User: Here is the target, curved DNA-binding protein CbpA from Deinococcus, possibly just one domain: MTYFQHITDTADLKAAYRQLCKQYHPDKGGSTQQMQAINNDYEAAMTRLLNAKPDEEYGEDKWYKSRAEEAEVEARVRAAVEKIAHLDGLDIEIVGAWVWVGGDTRTHKDALKAADYWFMGKRKMWAFKGKFSRGRSNTSMEELREKYGSEKVHTRSRSLKAV
And here is the starting minibinder: MSYEDIFNDLLEQYYENQEPLEEFIAKFKELAGSDESVKRAIERAEEMLKEMGPDDPELEMEIIMIMRAFVSQ

Computed backbone of the complex, before any changes:
Amino acid sequence: MTYFQHITDTADLKAAYRQLCKQYHPDKGGSTQQMQAINNDYEAAMTRLLNAKPDEEYGEDKWYKSRAEEAEVEARVRAAVEKIAHLDGLDIEIVGAWVWVGGDTRTHKDALKAADYWFMGKRKMWAFKGKFSRGRSNTSMEELREKYGSEKVHTRSRSLKAV
Amino acid sequence: MSYEDIFNDLLEQYYENQEPLEEFIAKFKELAGSDESVKRAIERAEEMLKEMGPDDPELEMEIIMIMRAFVSQ
């Protein structure tokens, strides 16, 4: 089956994917095989739509530097949805590089944590972000640890030693 | 109990009770905010929270990441 054959816009593709995930959810009798077919068709459709974008949408002054970068980010977003799409009672929405999850998220808290989703207290929803805004100093746990990690190690060593 | 243990317990409550971010930060500050090893991270988190607009979920994630990086060793 071809689920997305007439879609010409990535936002419409993501909206259609959300509706198909709801329709073929295990609660509604969907199967893993049906969801895999939907996921495969989504990937093919996204590839087609990205290849149709004009080159001027990419560059050092743009959100995505290249078509390859956008494809990689969209693959991360799809993988994040795939990890949780089978769970009962979730309301999943894809907006740009965000995956937003509402519904019965308390029941699935541990699965969401394991899939690298974060609880967002202002919106009371869980979220995954495929690409952060360009910002050097505050996007990497490794960078944050390097900035402050040596102080933490010295404090730990000192507190373990007797005078 | 270590500050990492305190942080993880409070983070679990944050997830379980679906609390406002402000409440999570305030609880951690009350329990650990006088310790010099974590004080800078809490101060940074509070500054970012004051600058955060209503529609800045990326910054919300960064606040938790900064606090976690300080206690995760």
Where do they meet?

Advisor: The binder's fourth helix lies against target strands bearing W98, W118 and M120, extending to loop residue F132 and helical Y148. Its first helix faces target F119 and a basic patch of R106, K109 and K113. All structures and effects on binding here are model predictions, with no experiment behind them.

User: Taking the starting binder as the baseline, what does E58D+Q73T do?

Advisor: It is predicted to destabilize the complex severely. Binder E58, in the fourth helix, rests against target W98 and F132 and hydrogen-bonds to S133, while terminal Q73 touches target K152. Aspartate may be too short to reach S133, but the mutant has no reliable pose to check.

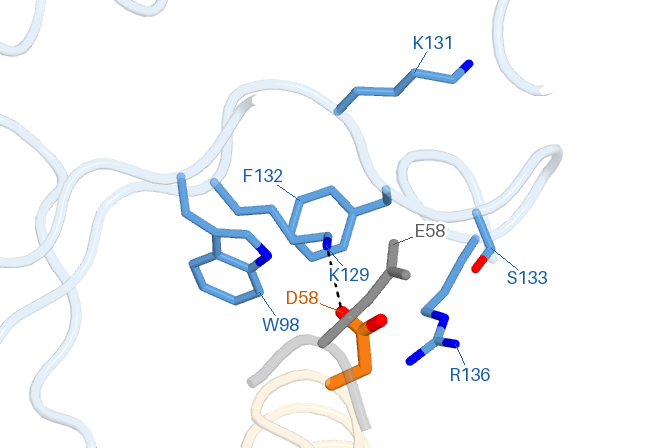
E58D near target W98, F132 and S133, with the old side chain gray, the new one orange and target residues blue. The close-ups each come from a single predicted structure, whose polar contacts are dashed; only those that persist from model to model count as bonds in the text.

User: What about E16R+D55E?

Advisor: This mutant ranks lower. Binder E16 and loop residue D55 form salt bridges with target K109 and R123, respectively. The new geometry is uncertain, though arginine plausibly brings repulsion to the basic patch.

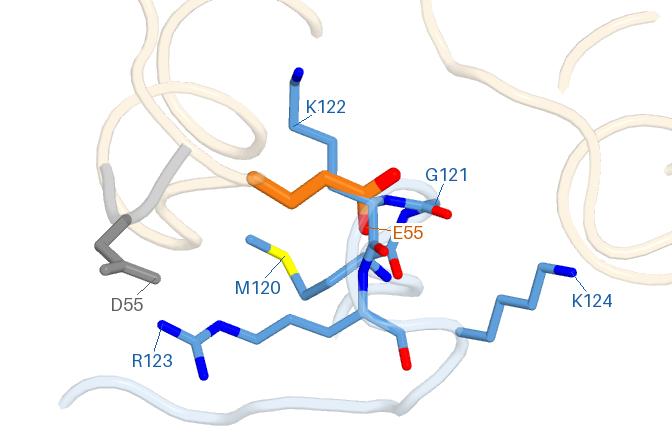
D55E beside target K122 and R123.

User: And R40H+R68Q?

Advisor: Predicted affinity decreases. Binder R40, in the third helix, pairs with target E151, and R68 lies against target W118 and M141. Shorter, mostly neutral histidine probably loses the salt bridge, but without a dependable pose neither substitution can be singled out.

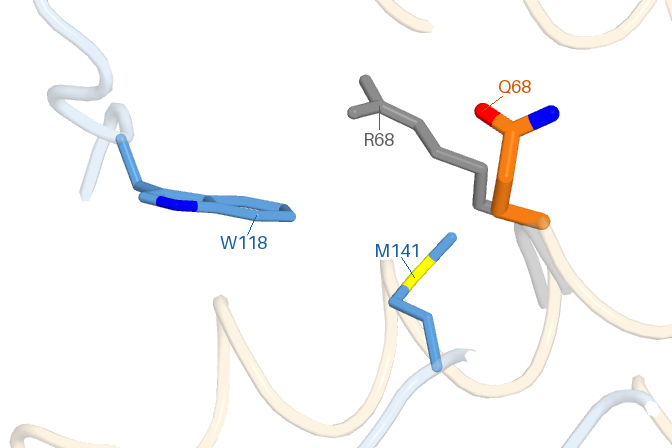
R68Q with target W118 and M141.

User: How does S37G+E58D fare?

Advisor: It ranks far lower. Binder loop residue S37 only grazes target T155, so suspicion falls again on shortening E58. Glycine could also loosen the loop, and the model cannot place this mutant with confidence.

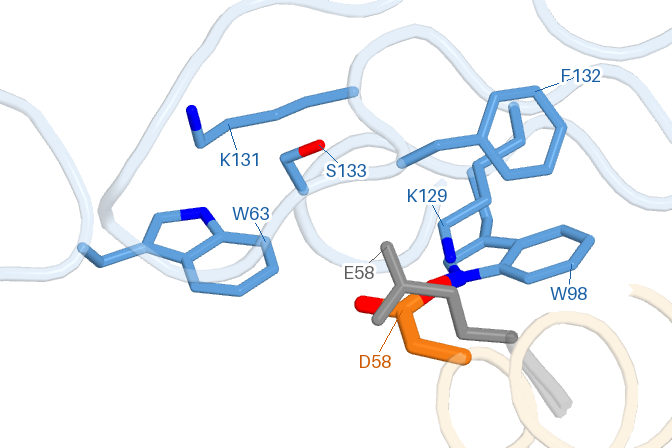
E58D among target W98, K129, F132 and S133.

User: What happens with S37A+D55N+F70M?

Advisor: These are expected to hurt badly. Asparagine removes the charge that binder D55 offers target R123, and methionine replaces the ring that binder F70 sets against target Y148. Either could matter, as the resulting arrangement is unresolved.

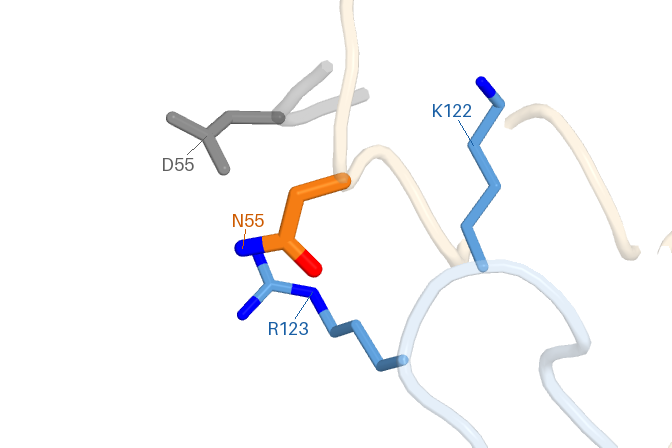
D55N next to target K122 and R123.

User: And E62D+R68V?

Advisor: Predicted affinity decreases sharply. Binder E62 has no persistent target contact, whereas R68 reaches target W118 and M141. Valine may fall short of them, and both replacements suit the fourth helix less well, though no trustworthy pose supports either explanation.

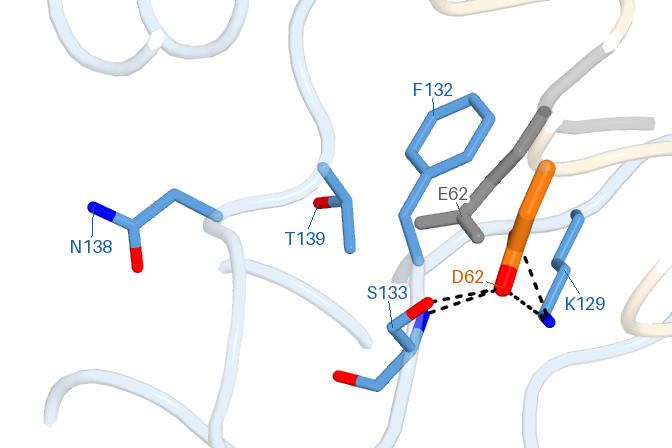
E62D near target F132, S133 and N138.

User: What about Y15E+M61P+M65K?

Advisor: The mutant ranks much lower, with no convincing placement. Binder Y15 sits against target F119 and W126, M61 nestles among target W98, W118, M120, A127 and F132, and M65 covers W118 and F132. Charges probably suit these hydrophobic surfaces poorly, and proline may disrupt the fourth helix.

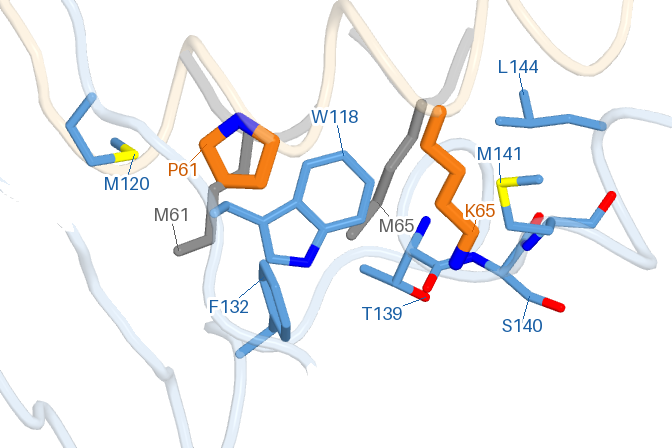
M61P and M65K facing target W118, M120 and F132.

User: How about P57D+E58D+E60D?

Advisor: Together they are predicted to destabilize the complex. Binder P57 leans on target W98 and W100, and E60 hydrogen-bonds to the backbone of target G121 and K122. The new contacts are unclear, but aspartates likely sacrifice both proline's nonpolar surface and the glutamates' reach.

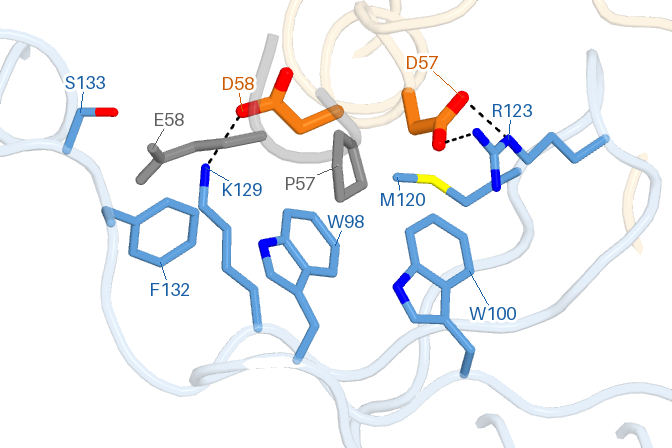
P57D and E58D by target W98, W100 and S133.

User: What does Y14M+E62T do?

Advisor: It is expected to hurt. Binder Y14 hydrogen-bonds to the backbone of target F119 and G121, which methionine's side chain cannot reproduce. Threonine at 62 may instead weaken the helix, and the uncertain pose leaves the cause open.

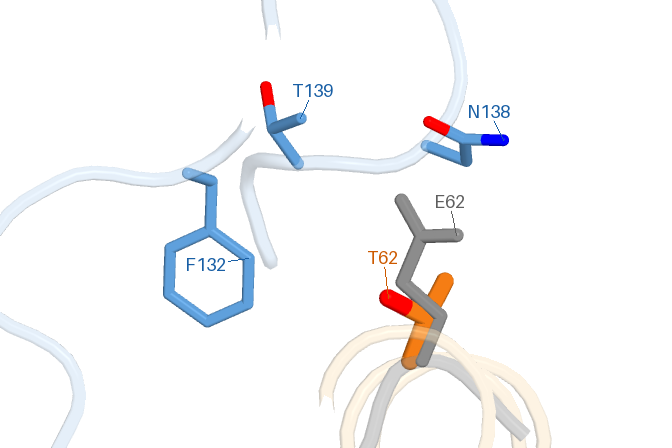
E62T near target F132, N138 and T139.

User: And Y3N+I66L?

Advisor: The ranking is essentially unchanged, so the starting design remains the baseline. Binder position 3 makes no lasting target contact either way. I66 skims target L144, while L66 settles against target Y148. Elsewhere, binder E58 gains a salt bridge to target R136 and F70 meets target R145, but E16 loses its packing against target K109. These shifts bring no clear net benefit.

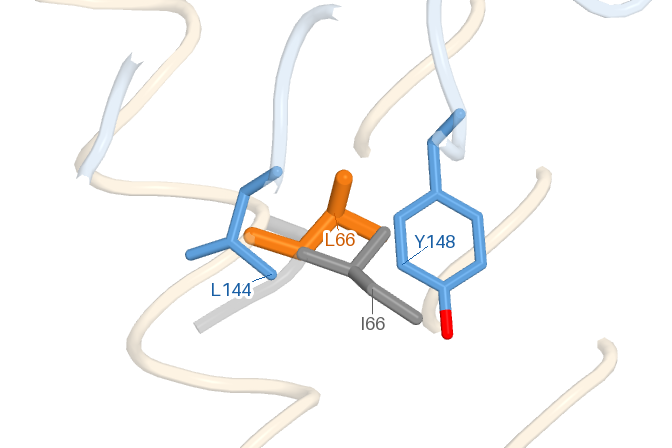
I66L alongside target L144 and Y148.

User: What about R40K+E58F+E60Q?

Advisor: Predicted affinity decreases steeply, and no clear pose emerges. Lysine keeps the charge facing target E151. Phenylalanine, however, cannot form binder E58's side-chain hydrogen bonds to target S133, and glutamine may be a weaker partner for the target backbone at G121 and K122.

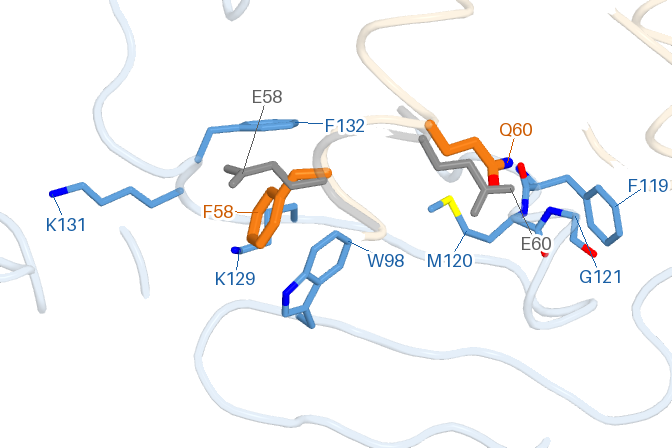
E58F and E60Q near target W98, M120, G121 and F132.

User: How does N17E+E60D+F70M compare?

Advisor: It ranks far below the baseline. Binder N17 bonds to target R106 through its backbone, which glutamate could retain. Shortening E60 or removing F70's ring from target Y148 seems more costly, though the mutant's own contacts cannot be established.

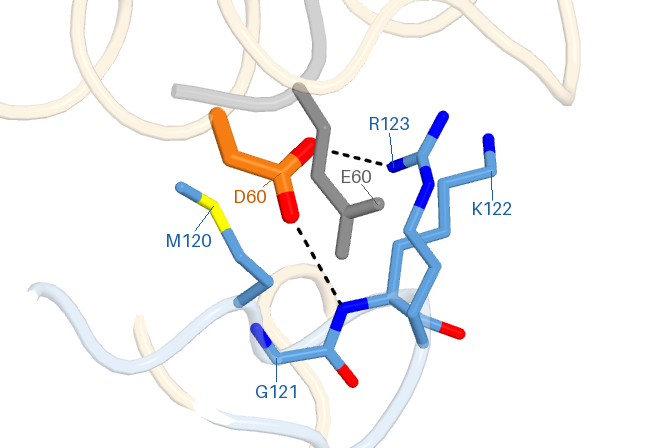
E60D at target M120, G121 and K122.

User: And E58D+F70T?

Advisor: This pair is predicted to destabilize the complex. It shortens the binder's link to target S133 and leaves a small polar residue where a ring met target Y148. Both are plausible losses, with no firm pose to separate them.

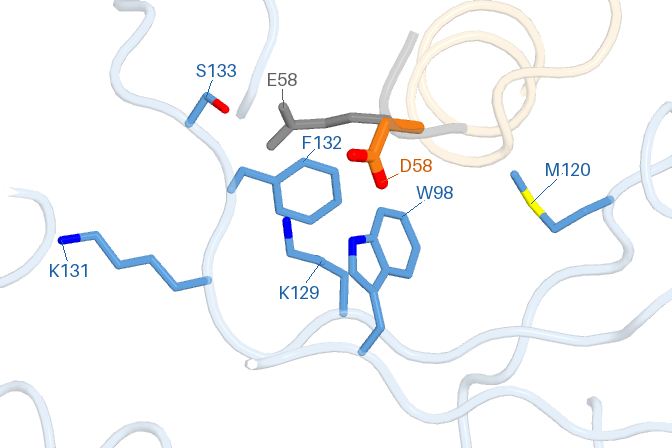
E58D with target W98, F132 and S133.

User: What about E58T+M61I?

Advisor: These are expected to hurt greatly. Threonine is shorter than glutamate, and branched isoleucine may not follow binder M61's path between target W98, W118 and F132. The placement is again unreliable, but the result suggests that shape matters here alongside hydrophobicity.

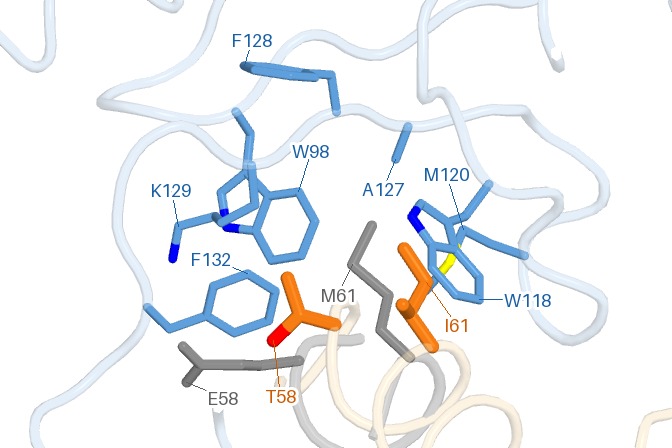
E58T and M61I among target W98, W118, M120 and F132.

User: What happens with Y14Q+E43A+R68Q?

Advisor: The mutant ranks higher and becomes the baseline. Binder Q14 still touches target F119 but gives up tyrosine's backbone hydrogen bonds, so those appear dispensable. Q68 retains target W118 and M141, and position 43 has no regular contact before or after. Binder Y15 leaves target K113 and gains hydrogen bonds to target T105 and the R106 backbone, while binder E16 and M52 stop packing against target K109 and K122.

Y15's new fit may help, as may shedding a positive charge near a basic target. No substitution earns the credit alone, and R68Q also appears in the lower-ranked mutant with R40H.

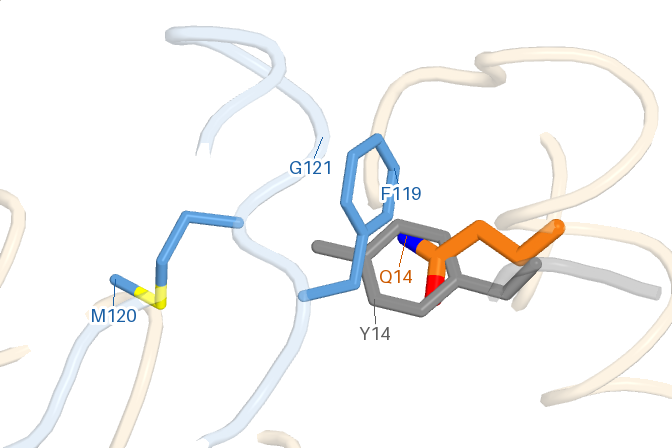
Y14Q beside target F119, M120 and G121.

User: From that baseline, what does Y15A+I66L do?

Advisor: Predicted affinity decreases. Binder Y15 spans target T105, R106, K109, F119 and W126, whereas alanine keeps only F119 and loses the hydrogen bonds. Here I66 contacts target Y148 and L66 merely brushes target L144, reversing the earlier pattern. Binder Q18 picks up target K124. Since I66L made little difference alongside Y3N, losing tyrosine is the likelier cause.

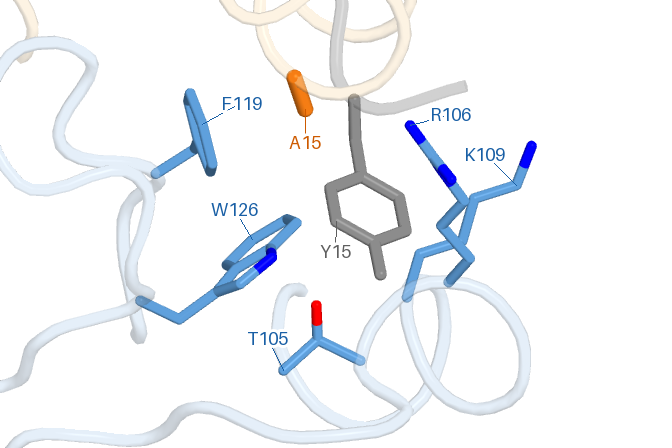
Y15A with target T105, R106, K109, F119 and W126.

User: And E12D+R44M?

Advisor: They are predicted to stabilize the complex, and both carry forward. Binder D12 keeps the salt bridge to target K113 but loses E12's contacts with target K109. In the third helix, R44 scarcely reaches target Y148, while M44 packs against it. Binder P57 also gains target R123. Methionine's nonpolar fit against the ring may explain the gain, though neither substitution is assessed alone.

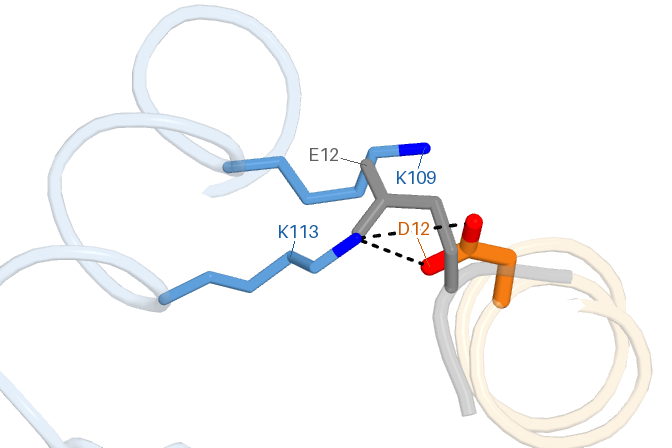
E12D facing target K109 and K113.

User: Which design comes out best overall?

Advisor: The one carrying E12D+Y14Q+E43A+R44M+R68Q, which ranks far higher than the start and has a confidently predicted interface.

Its sequence is: MSYEDIFNDLLDQQYENQEPLEEFIAKFKELAGSDESVKRAIAMAEEMLKEMGPDDPELEMEIIMIMQAFVSQ

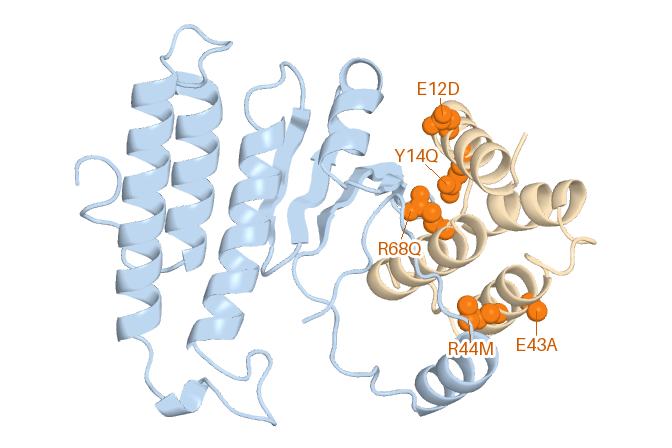
The whole final complex, target pale blue and binder pale orange, with side chains that differ from the start as orange spheres.

User: So what does this target want from a binder?

Advisor: The predictions favor a nonpolar face on the fourth helix, with binder P57, M61, I64 and M65 covering the target surface formed by W98, W100, W118 and F132. Beside it, they favor full-length glutamates at binder 58 and 60, reaching target S133 and the G121 and K122 backbone. Every mutant altering either ranks lower, although always with other substitutions present.

In the first helix, the preference is for tyrosine at binder 15, offering both a ring and hydrogen bonding, and acids at 12 and 16 facing the target's basic patch. Binder D55 likewise complements target R123. Target Y148 appears to suit nonpolar partners such as binder M44 and F70, while glutamine is accommodated at binder 14 and 68.

The predictions argue against shortening the two glutamates, trimming the rings at binder 15 and 70, putting charge or proline into the middle of the nonpolar face, and pointing a positive side chain at target K109.